Scientist: The target is a YkuS family protein from Syntrophomonadaceae, with this sequence: MNKVVAVDDGLAPVKNFLTEQGCRIINIDAARNQKVDAVILSGMDRNFLGMSDIMIDAPVVSAEGMSPEEIWMAIKQVSRDLQ

The starting nanobody, numbered sequentially along its chain, is: QVQLVESGGGLVQAGDSLRLSCAASGRTSGTAAMGWFRQALGKEREFVAVISSINGNTYYTDSVKGRFTISRDNAKNTVYLQMNSLKPEDTAVYYCARTNIFNPALYARPESYQYWGQGTQVTVSS

The two are predicted to dock like this:
């Protein structure tokens, strides 16, 4: 499946891994303007918690303490169960 | 807009049971977890219990394990906290909270939650 995933700029290893899994990666600002399957934040205290105030209509995953592999598994779970 | 309304608090004696309810209104999609925090007079708000909207997993602070049970009724958009064997140290205002951010390692942190109820008082007399 070709998932569209918005990823925080500070997560290059995550972006690289997700691209290898066939995901289309966009920046978080673009998530406001198109449907995405998930949003990946680097942490809870990022200034992008203001993105929740913008009401992004997609599942959000915090990458804190997670490997790229763990994040990919989380994306599959949340994008399936929350759509 | 999402609103959370708690009910079921009250004054009880040690050993009694209470059931708290948290009715969610508004959009339910995008919810990662809902749970309960409590704040005793003069203390900071602390984690009590949470249930994942994704997989139904539950998590509890150690002091309530075996006594409290969190559950959810998806049809009613309502989360419950069944509190058994209540102790005076359980006395607090209990707050319902919702997070849209998936990461179970963060569910015990109040800053992970974007929506909060007004709180309901639970008082347990000795």

Colleague: All the structures and outcomes here are model predictions, untested by experiment.

Scientist: Would ordering Q114L give me a better binder than I have now?

Colleague: No, a much worse one is predicted. Gln114, in the binder's CDR3, only grazes the target's Met44 and Ser52, and leucine grazes its Leu49 instead. Such faint contacts don't explain so large a loss.

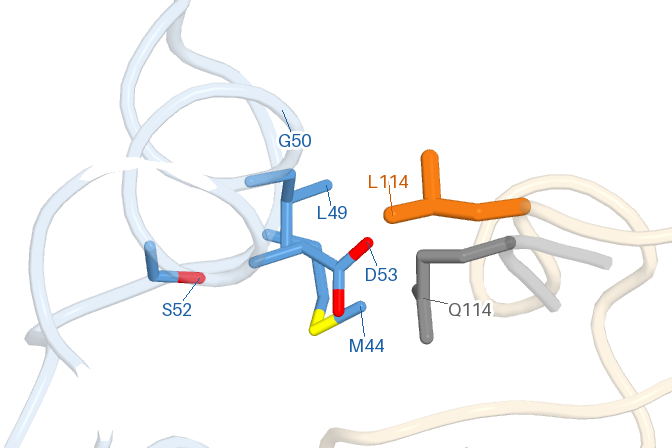
Q114L near the target's Met44, Leu49 and Ser52, with the old side chain gray, the new one orange and target residues blue. In every panel, a dashed line is a polar contact in that particular model; the text follows the consensus of the predictions, so the two can differ.

Scientist: Would I101T tighten or loosen the grip on the target?

Colleague: Loosen it, the model says. Ile101 in CDR3 rests against the target's Met44, Val60 and Ser62. The smaller, more polar threonine loses Met44, which suggests that nonpolar bulk matters here. The binder's Arg27 also loses its salt bridge to the target's Asp57.

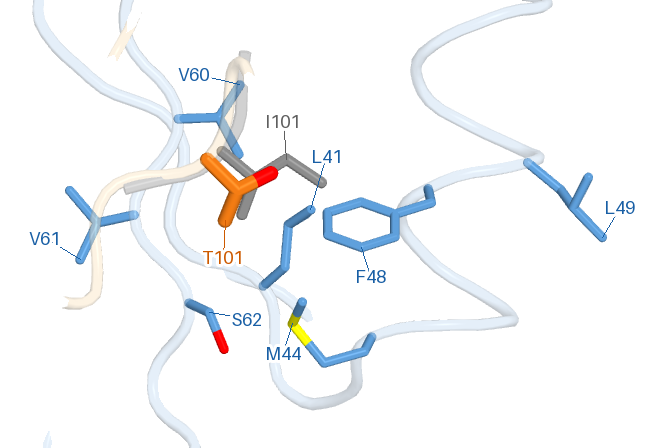
I101T with the target's Met44, Val60 and Ser62.

Scientist: Does S112G weaken the interaction between the binder and the target?

Colleague: Yes, it is predicted to. Serine and glycine at this CDR3 position both just brush the target's Met44, so the contacts offer no explanation. Glycine may make the loop too flexible.

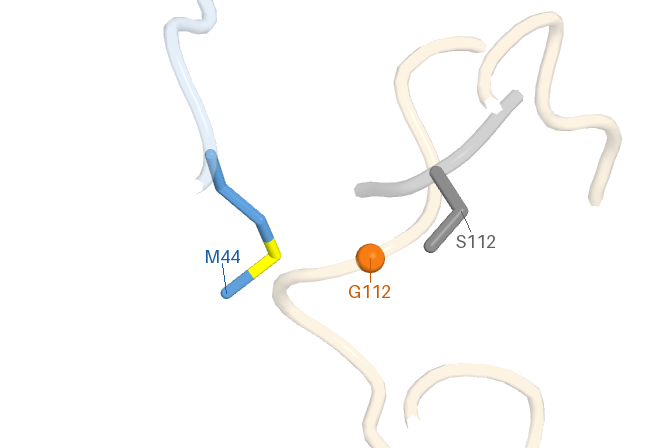
S112G beside the target's Met44.

Scientist: Would N100M give me a better binder?

Colleague: No, an equivalent one is expected. Asn100 in CDR3 skims the target's Val60, and methionine adds only a glancing touch on its Leu49. The longer nonpolar chain apparently finds little to settle against.

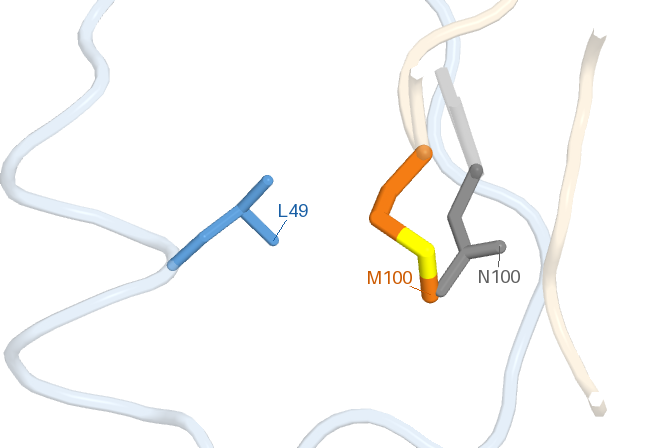
N100M with the target's Leu49.

Scientist: Would I101G tighten or loosen the grip?

Colleague: Loosen it, by prediction. Without a side chain, the position gives up the target's Met44 and Ser62 and scarcely reaches Val60. The binder's Gln114 now leans on the target's Leu49, but its Phe102 comes away from the target's Val61. As with threonine, the likely cost is lost nonpolar packing.

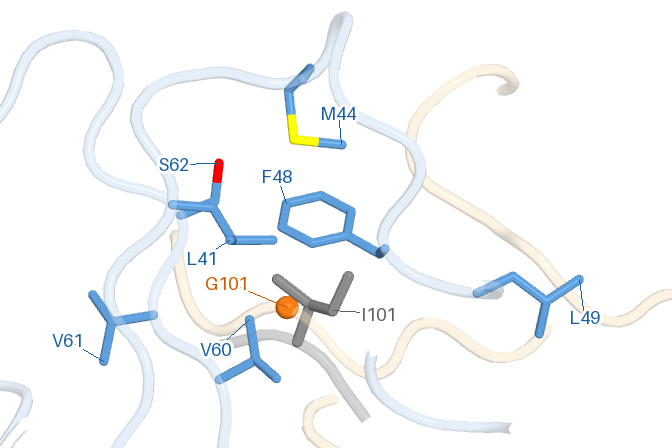
I101G with the target's Met44, Val60, Val61 and Ser62.

Scientist: Does A105K weaken the interaction?

Colleague: No, the predicted interaction tightens. Ala105 in CDR3 has no lasting contact with the target. Lysine lies along the target's Gly65 and Met66, hydrogen-bonds to the Gly65 backbone and forms a salt bridge with Glu70 on a helix. Its length and positive charge seem to suit that acidic edge, even though the binder's Arg27 lets go of the target's Asp57. The parent sequence now carries A105K.

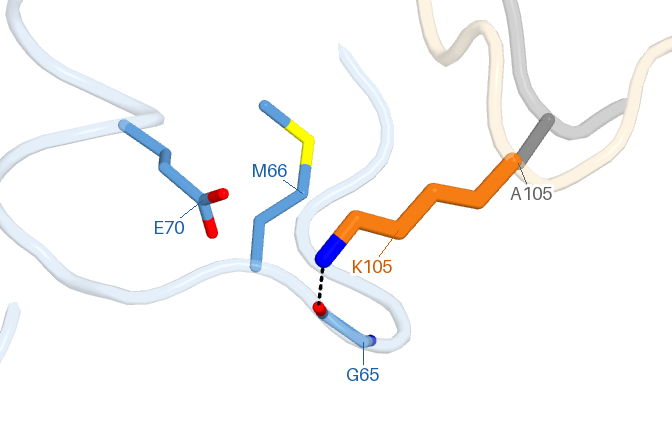
A105K with the target's Gly65, Met66 and Glu70.

Scientist: Would ordering F102W get me a better binder than that?

Colleague: No, a far worse one, according to the model. Phe102 in CDR3 makes backbone-to-backbone hydrogen bonds with Val60 and Ser62 of a target strand, while its ring nestles against the target's Val61, Ala74 and Val78. Tryptophan keeps these contacts, but the binder sits differently. Perhaps the larger ring fits between strand and helix only by displacing the nanobody.

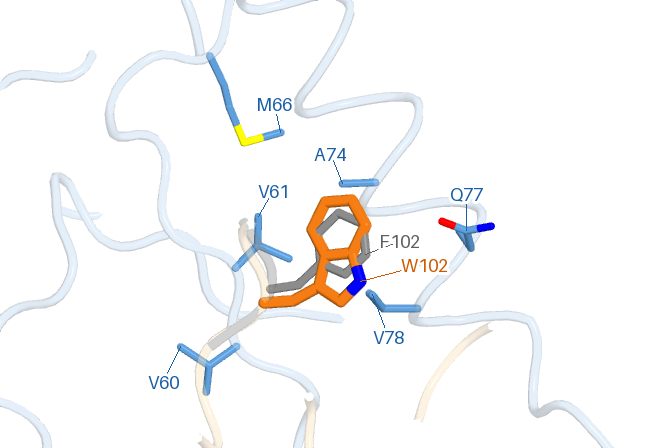
F102W among the target's Val60, Val61, Ala74 and Val78.

Scientist: Would N103G tighten or loosen the grip?

Colleague: Loosen it greatly, in the prediction. Asn103 in CDR3 hydrogen-bonds to the backbone of the target's Ser62 and Glu64, makes a further bond to Ser62, and lies against Ser62 and Met66. With glycine, the binder cannot be placed reliably, so the new contacts are unknown. The asparagine probably anchors the loop at the end of the target's strand.

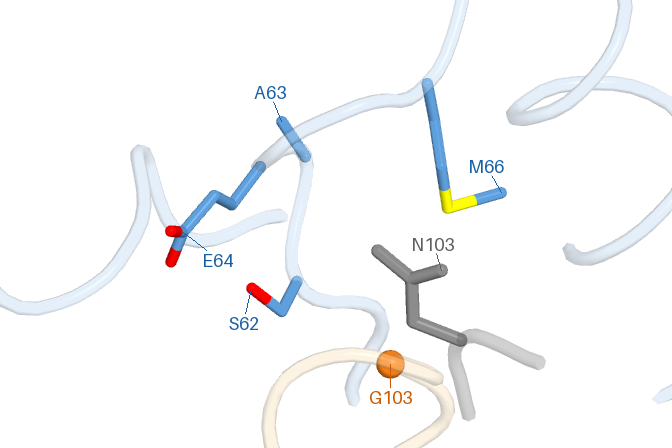
N103G with the target's Ser62, Glu64 and Met66.

Scientist: Does Y115R weaken the interaction?

Colleague: No, the computed interaction is essentially unaffected. Tyr115 in CDR3 hydrogen-bonds to the target's Asp53, whereas arginine finds no stable partner despite its complementary charge. That bond appears dispensable, and the parent sequence keeps tyrosine.

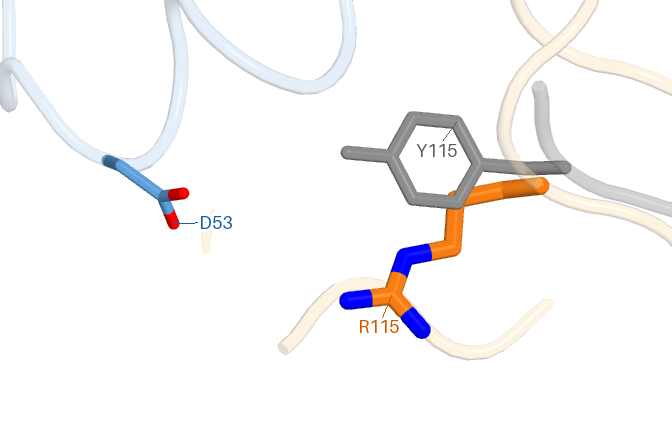
Y115R near the target's Asp53.

Scientist: Would I54H give me a better binder?

Colleague: No, the prediction is an equivalent binder. The binder's Ile54, in CDR2, sits against Gln77 and Val78 on a target helix, and histidine does the same. The binder's Phe102 gains contact with that Gln77, while its Asn55 loses a hydrogen bond to it. This spot seems to tolerate a more polar side chain.

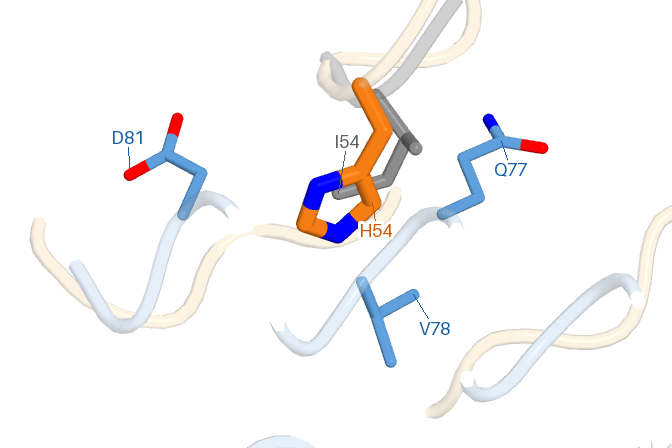
I54H with the target's Gln77, Val78 and Asp81.

Scientist: Next door, would N55D tighten or loosen the grip?

Colleague: Likely neither, the model suggests. Asn55 in CDR2 hydrogen-bonds to the target's Gln77, and aspartate makes only slight contact with it. The same bond disappears with I54H at no evident cost, so it probably contributes little.

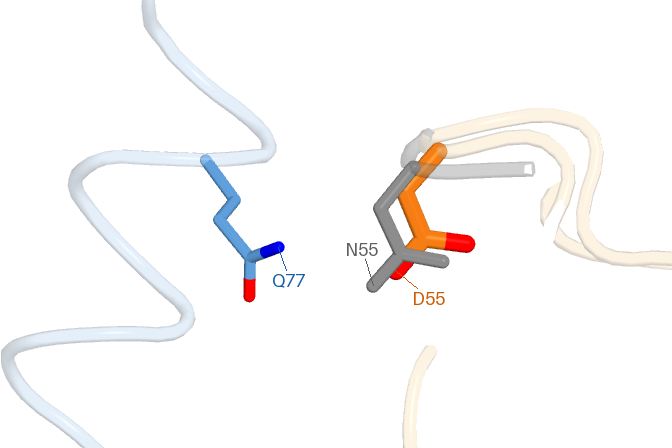
N55D beside the target's Gln77.

Scientist: Does L106F weaken the interaction?

Colleague: Yes, a large weakening is predicted. Leu106 in CDR3 presses against the target's Met44 and Glu64. Phenylalanine keeps only Glu64, and the binder moves on the target. Both side chains are hydrophobic, so the trouble is probably shape, with a flat ring unable to sit where branched leucine does.

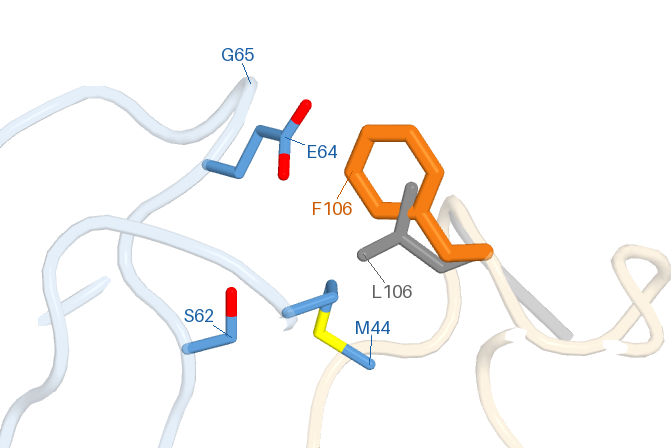
L106F with the target's Met44, Ser62 and Glu64.

Scientist: Would ordering L106H give me a better binder?

Colleague: No, a worse one is expected, though the drop is smaller than with phenylalanine. Histidine stays against the target's Glu64 and adds a hydrogen bond to its backbone, but it too loses Met44. The polar bond seemingly cannot replace that nonpolar contact.

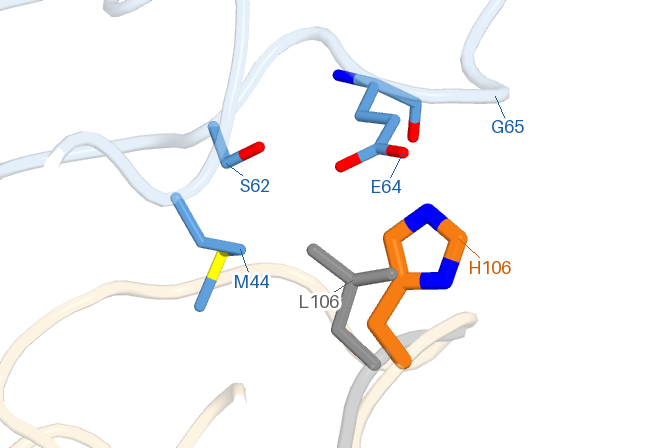
L106H with the target's Met44, Ser62 and Glu64.

Scientist: Would N100R tighten or loosen the grip?

Colleague: Tighten it, the model predicts. In the parent sequence, Asn100 only skims the target's Asp53 and Val60. Arginine forms a salt bridge with Asp53 and hydrogen-bonds to the backbone of the target's Asp53, Ile56 and Ala58, although the binder's Lys105 slips off the target's Met66. Methionine is also long and brings no gain, so arginine's charge and hydrogen-bond donors are the likely reason. N100R joins A105K in the parent sequence.

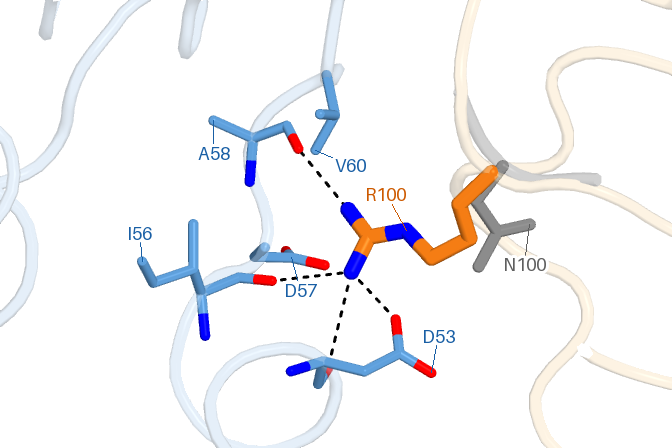
N100R with the target's Asp53, Ile56, Ala58 and Val60.

Scientist: Does F102L weaken the interaction?

Colleague: Yes, severely, by prediction. Leucine preserves the backbone pairing and the contacts with the target's Val61 and Ala74, but falls short of Val78. The binder's Arg100 also loses its bond to the backbone of the target's Asp53. With larger tryptophan and smaller leucine both faring badly, the site appears closely sized for phenylalanine.

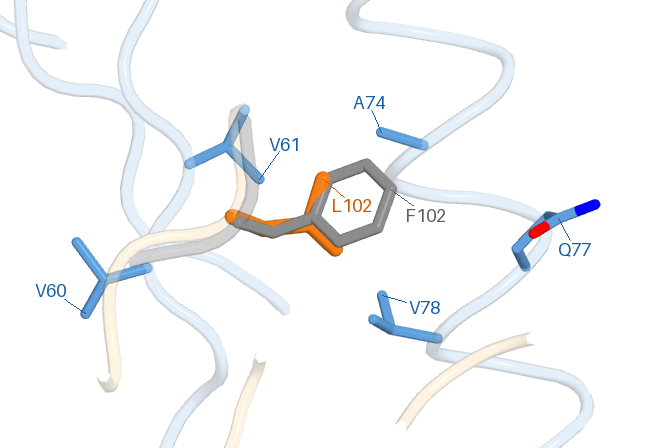
F102L among the target's Val60, Val61, Ala74 and Val78.

Scientist: Would S29D give me a better binder?

Colleague: No, it is predicted to be about equal. Ser29 in CDR1 brushes the target's Asp57, and aspartate, of like charge to Asp57, holds no consistent contact. Here too the binder's Arg100 loses its backbone bond to the target's Asp53, so that loss alone is unlikely to explain the F102L result.

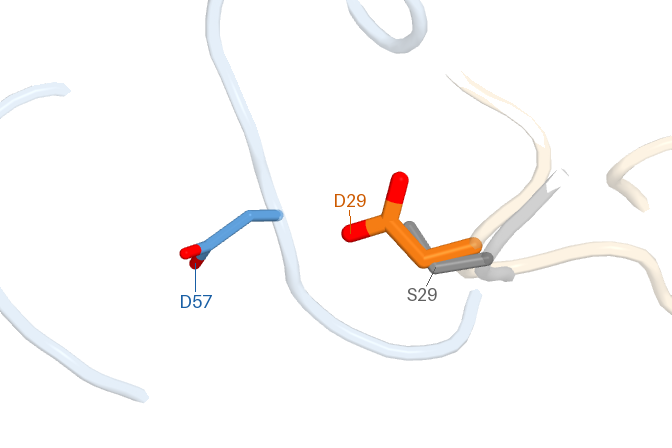
S29D near the target's Asp57.

Scientist: Would L106P tighten or loosen the grip?

Colleague: Loosen it sharply, in the model. Proline gives up leucine's contacts with the target's Met44 and Glu64. The binder's Pro104 now meets the target's Met66, but its Lys105 loses the salt bridge to Glu70 and its Asn55 the hydrogen bond to Gln77. Like the other replacements here, proline misses Met44, and its rigid backbone may also distort the loop.

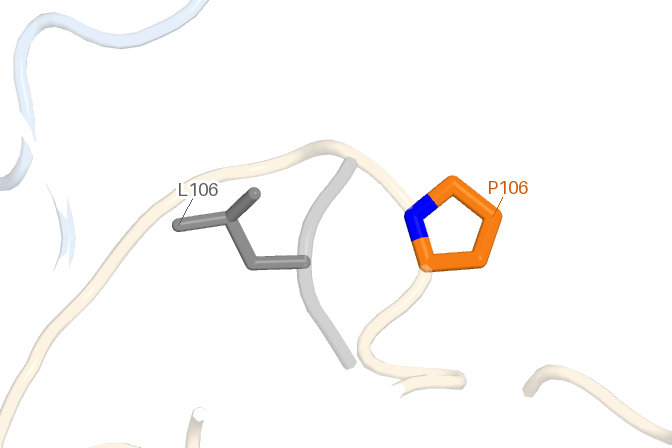
L106P, with the old binder overlaid on the new pose and no target residue near enough to be drawn.

Scientist: With Arg100 now in the parent sequence, does Y115R weaken the interaction?

Colleague: No, the predicted interaction is again essentially unchanged. Arginine gives up the tyrosine's hydrogen bond to the target's Asp53 and gains no steady partner, while the binder's Arg100 loses its bond to the Asp53 backbone. Positive charge seems to help only where it can engage the target, so Tyr115 stays.

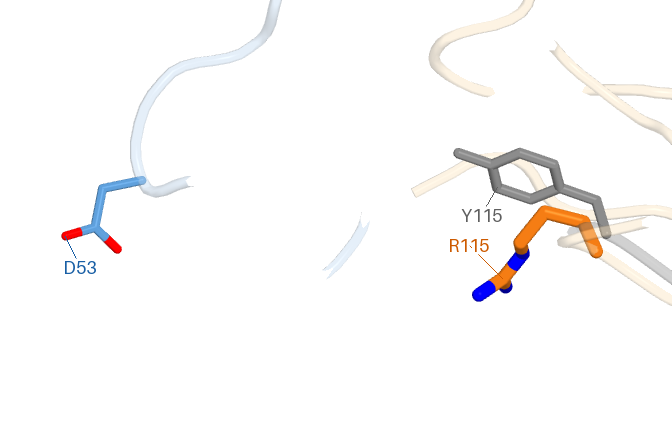
Y115R alongside the target's Asp53.

Scientist: Which design comes out best overall?

Colleague: The one carrying A105K and N100R. Its interface is modelled with confidence, and it is predicted to bind far better than the starting nanobody. Its sequence is: QVQLVESGGGLVQAGDSLRLSCAASGRTSGTAAMGWFRQALGKEREFVAVISSINGNTYYTDSVKGRFTISRDNAKNTVYLQMNSLKPEDTAVYYCARTRIFNPKLYARPESYQYWGQGTQVTVSS

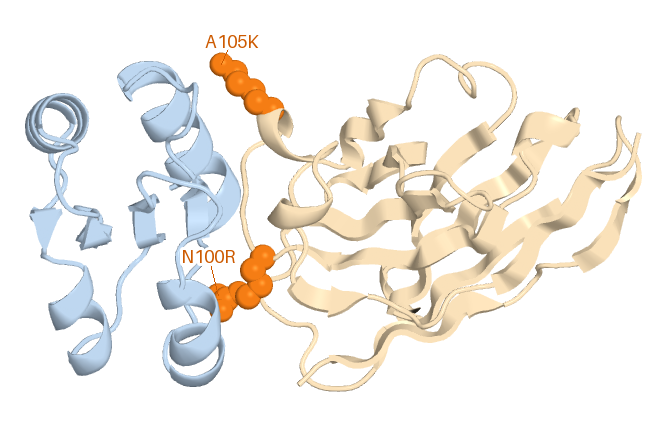
The whole final complex, with the target pale blue, the binder pale orange and the changed side chains, Arg100 and Lys105, as orange spheres.

Scientist: So what does this target want from a binder?

Colleague: The predictions favor a CDR3 that pairs its backbone with the target's strand at Val60 and Ser62 and has closely fitted side chains. In the binder, that means phenylalanine at 102 to reach the target's Val61, Ala74 and Val78, and asparagine at 103 to bond with the backbone of its Ser62 and Glu64. It also means branched nonpolar residues at 101 and 106: in the final model, Ile101 meets the target's Leu49 and Ser62, and Leu106 its Met44 and Glu64.

Around that core, they favor long, positive side chains that reach both an acidic group and the target's backbone, namely the binder's Arg100 at the target's Asp53 and Lys105 at its Gly65 and Glu70. The binder's Arg27 and Arg109 also pair with the target's Asp57 and Glu64 in the final model, though no trial tests them directly. Binder positions 29, 54, 55 and 115 tolerate the edits tried, without gain.

The changes to avoid, on these predictions, are shrinking the binder's Ile101, resizing Phe102, putting glycine at 103 or 112, and placing an aromatic ring or proline at 106. Leucine at 114 is strongly disfavored too, so even a residue that hardly meets the target may not be free to change.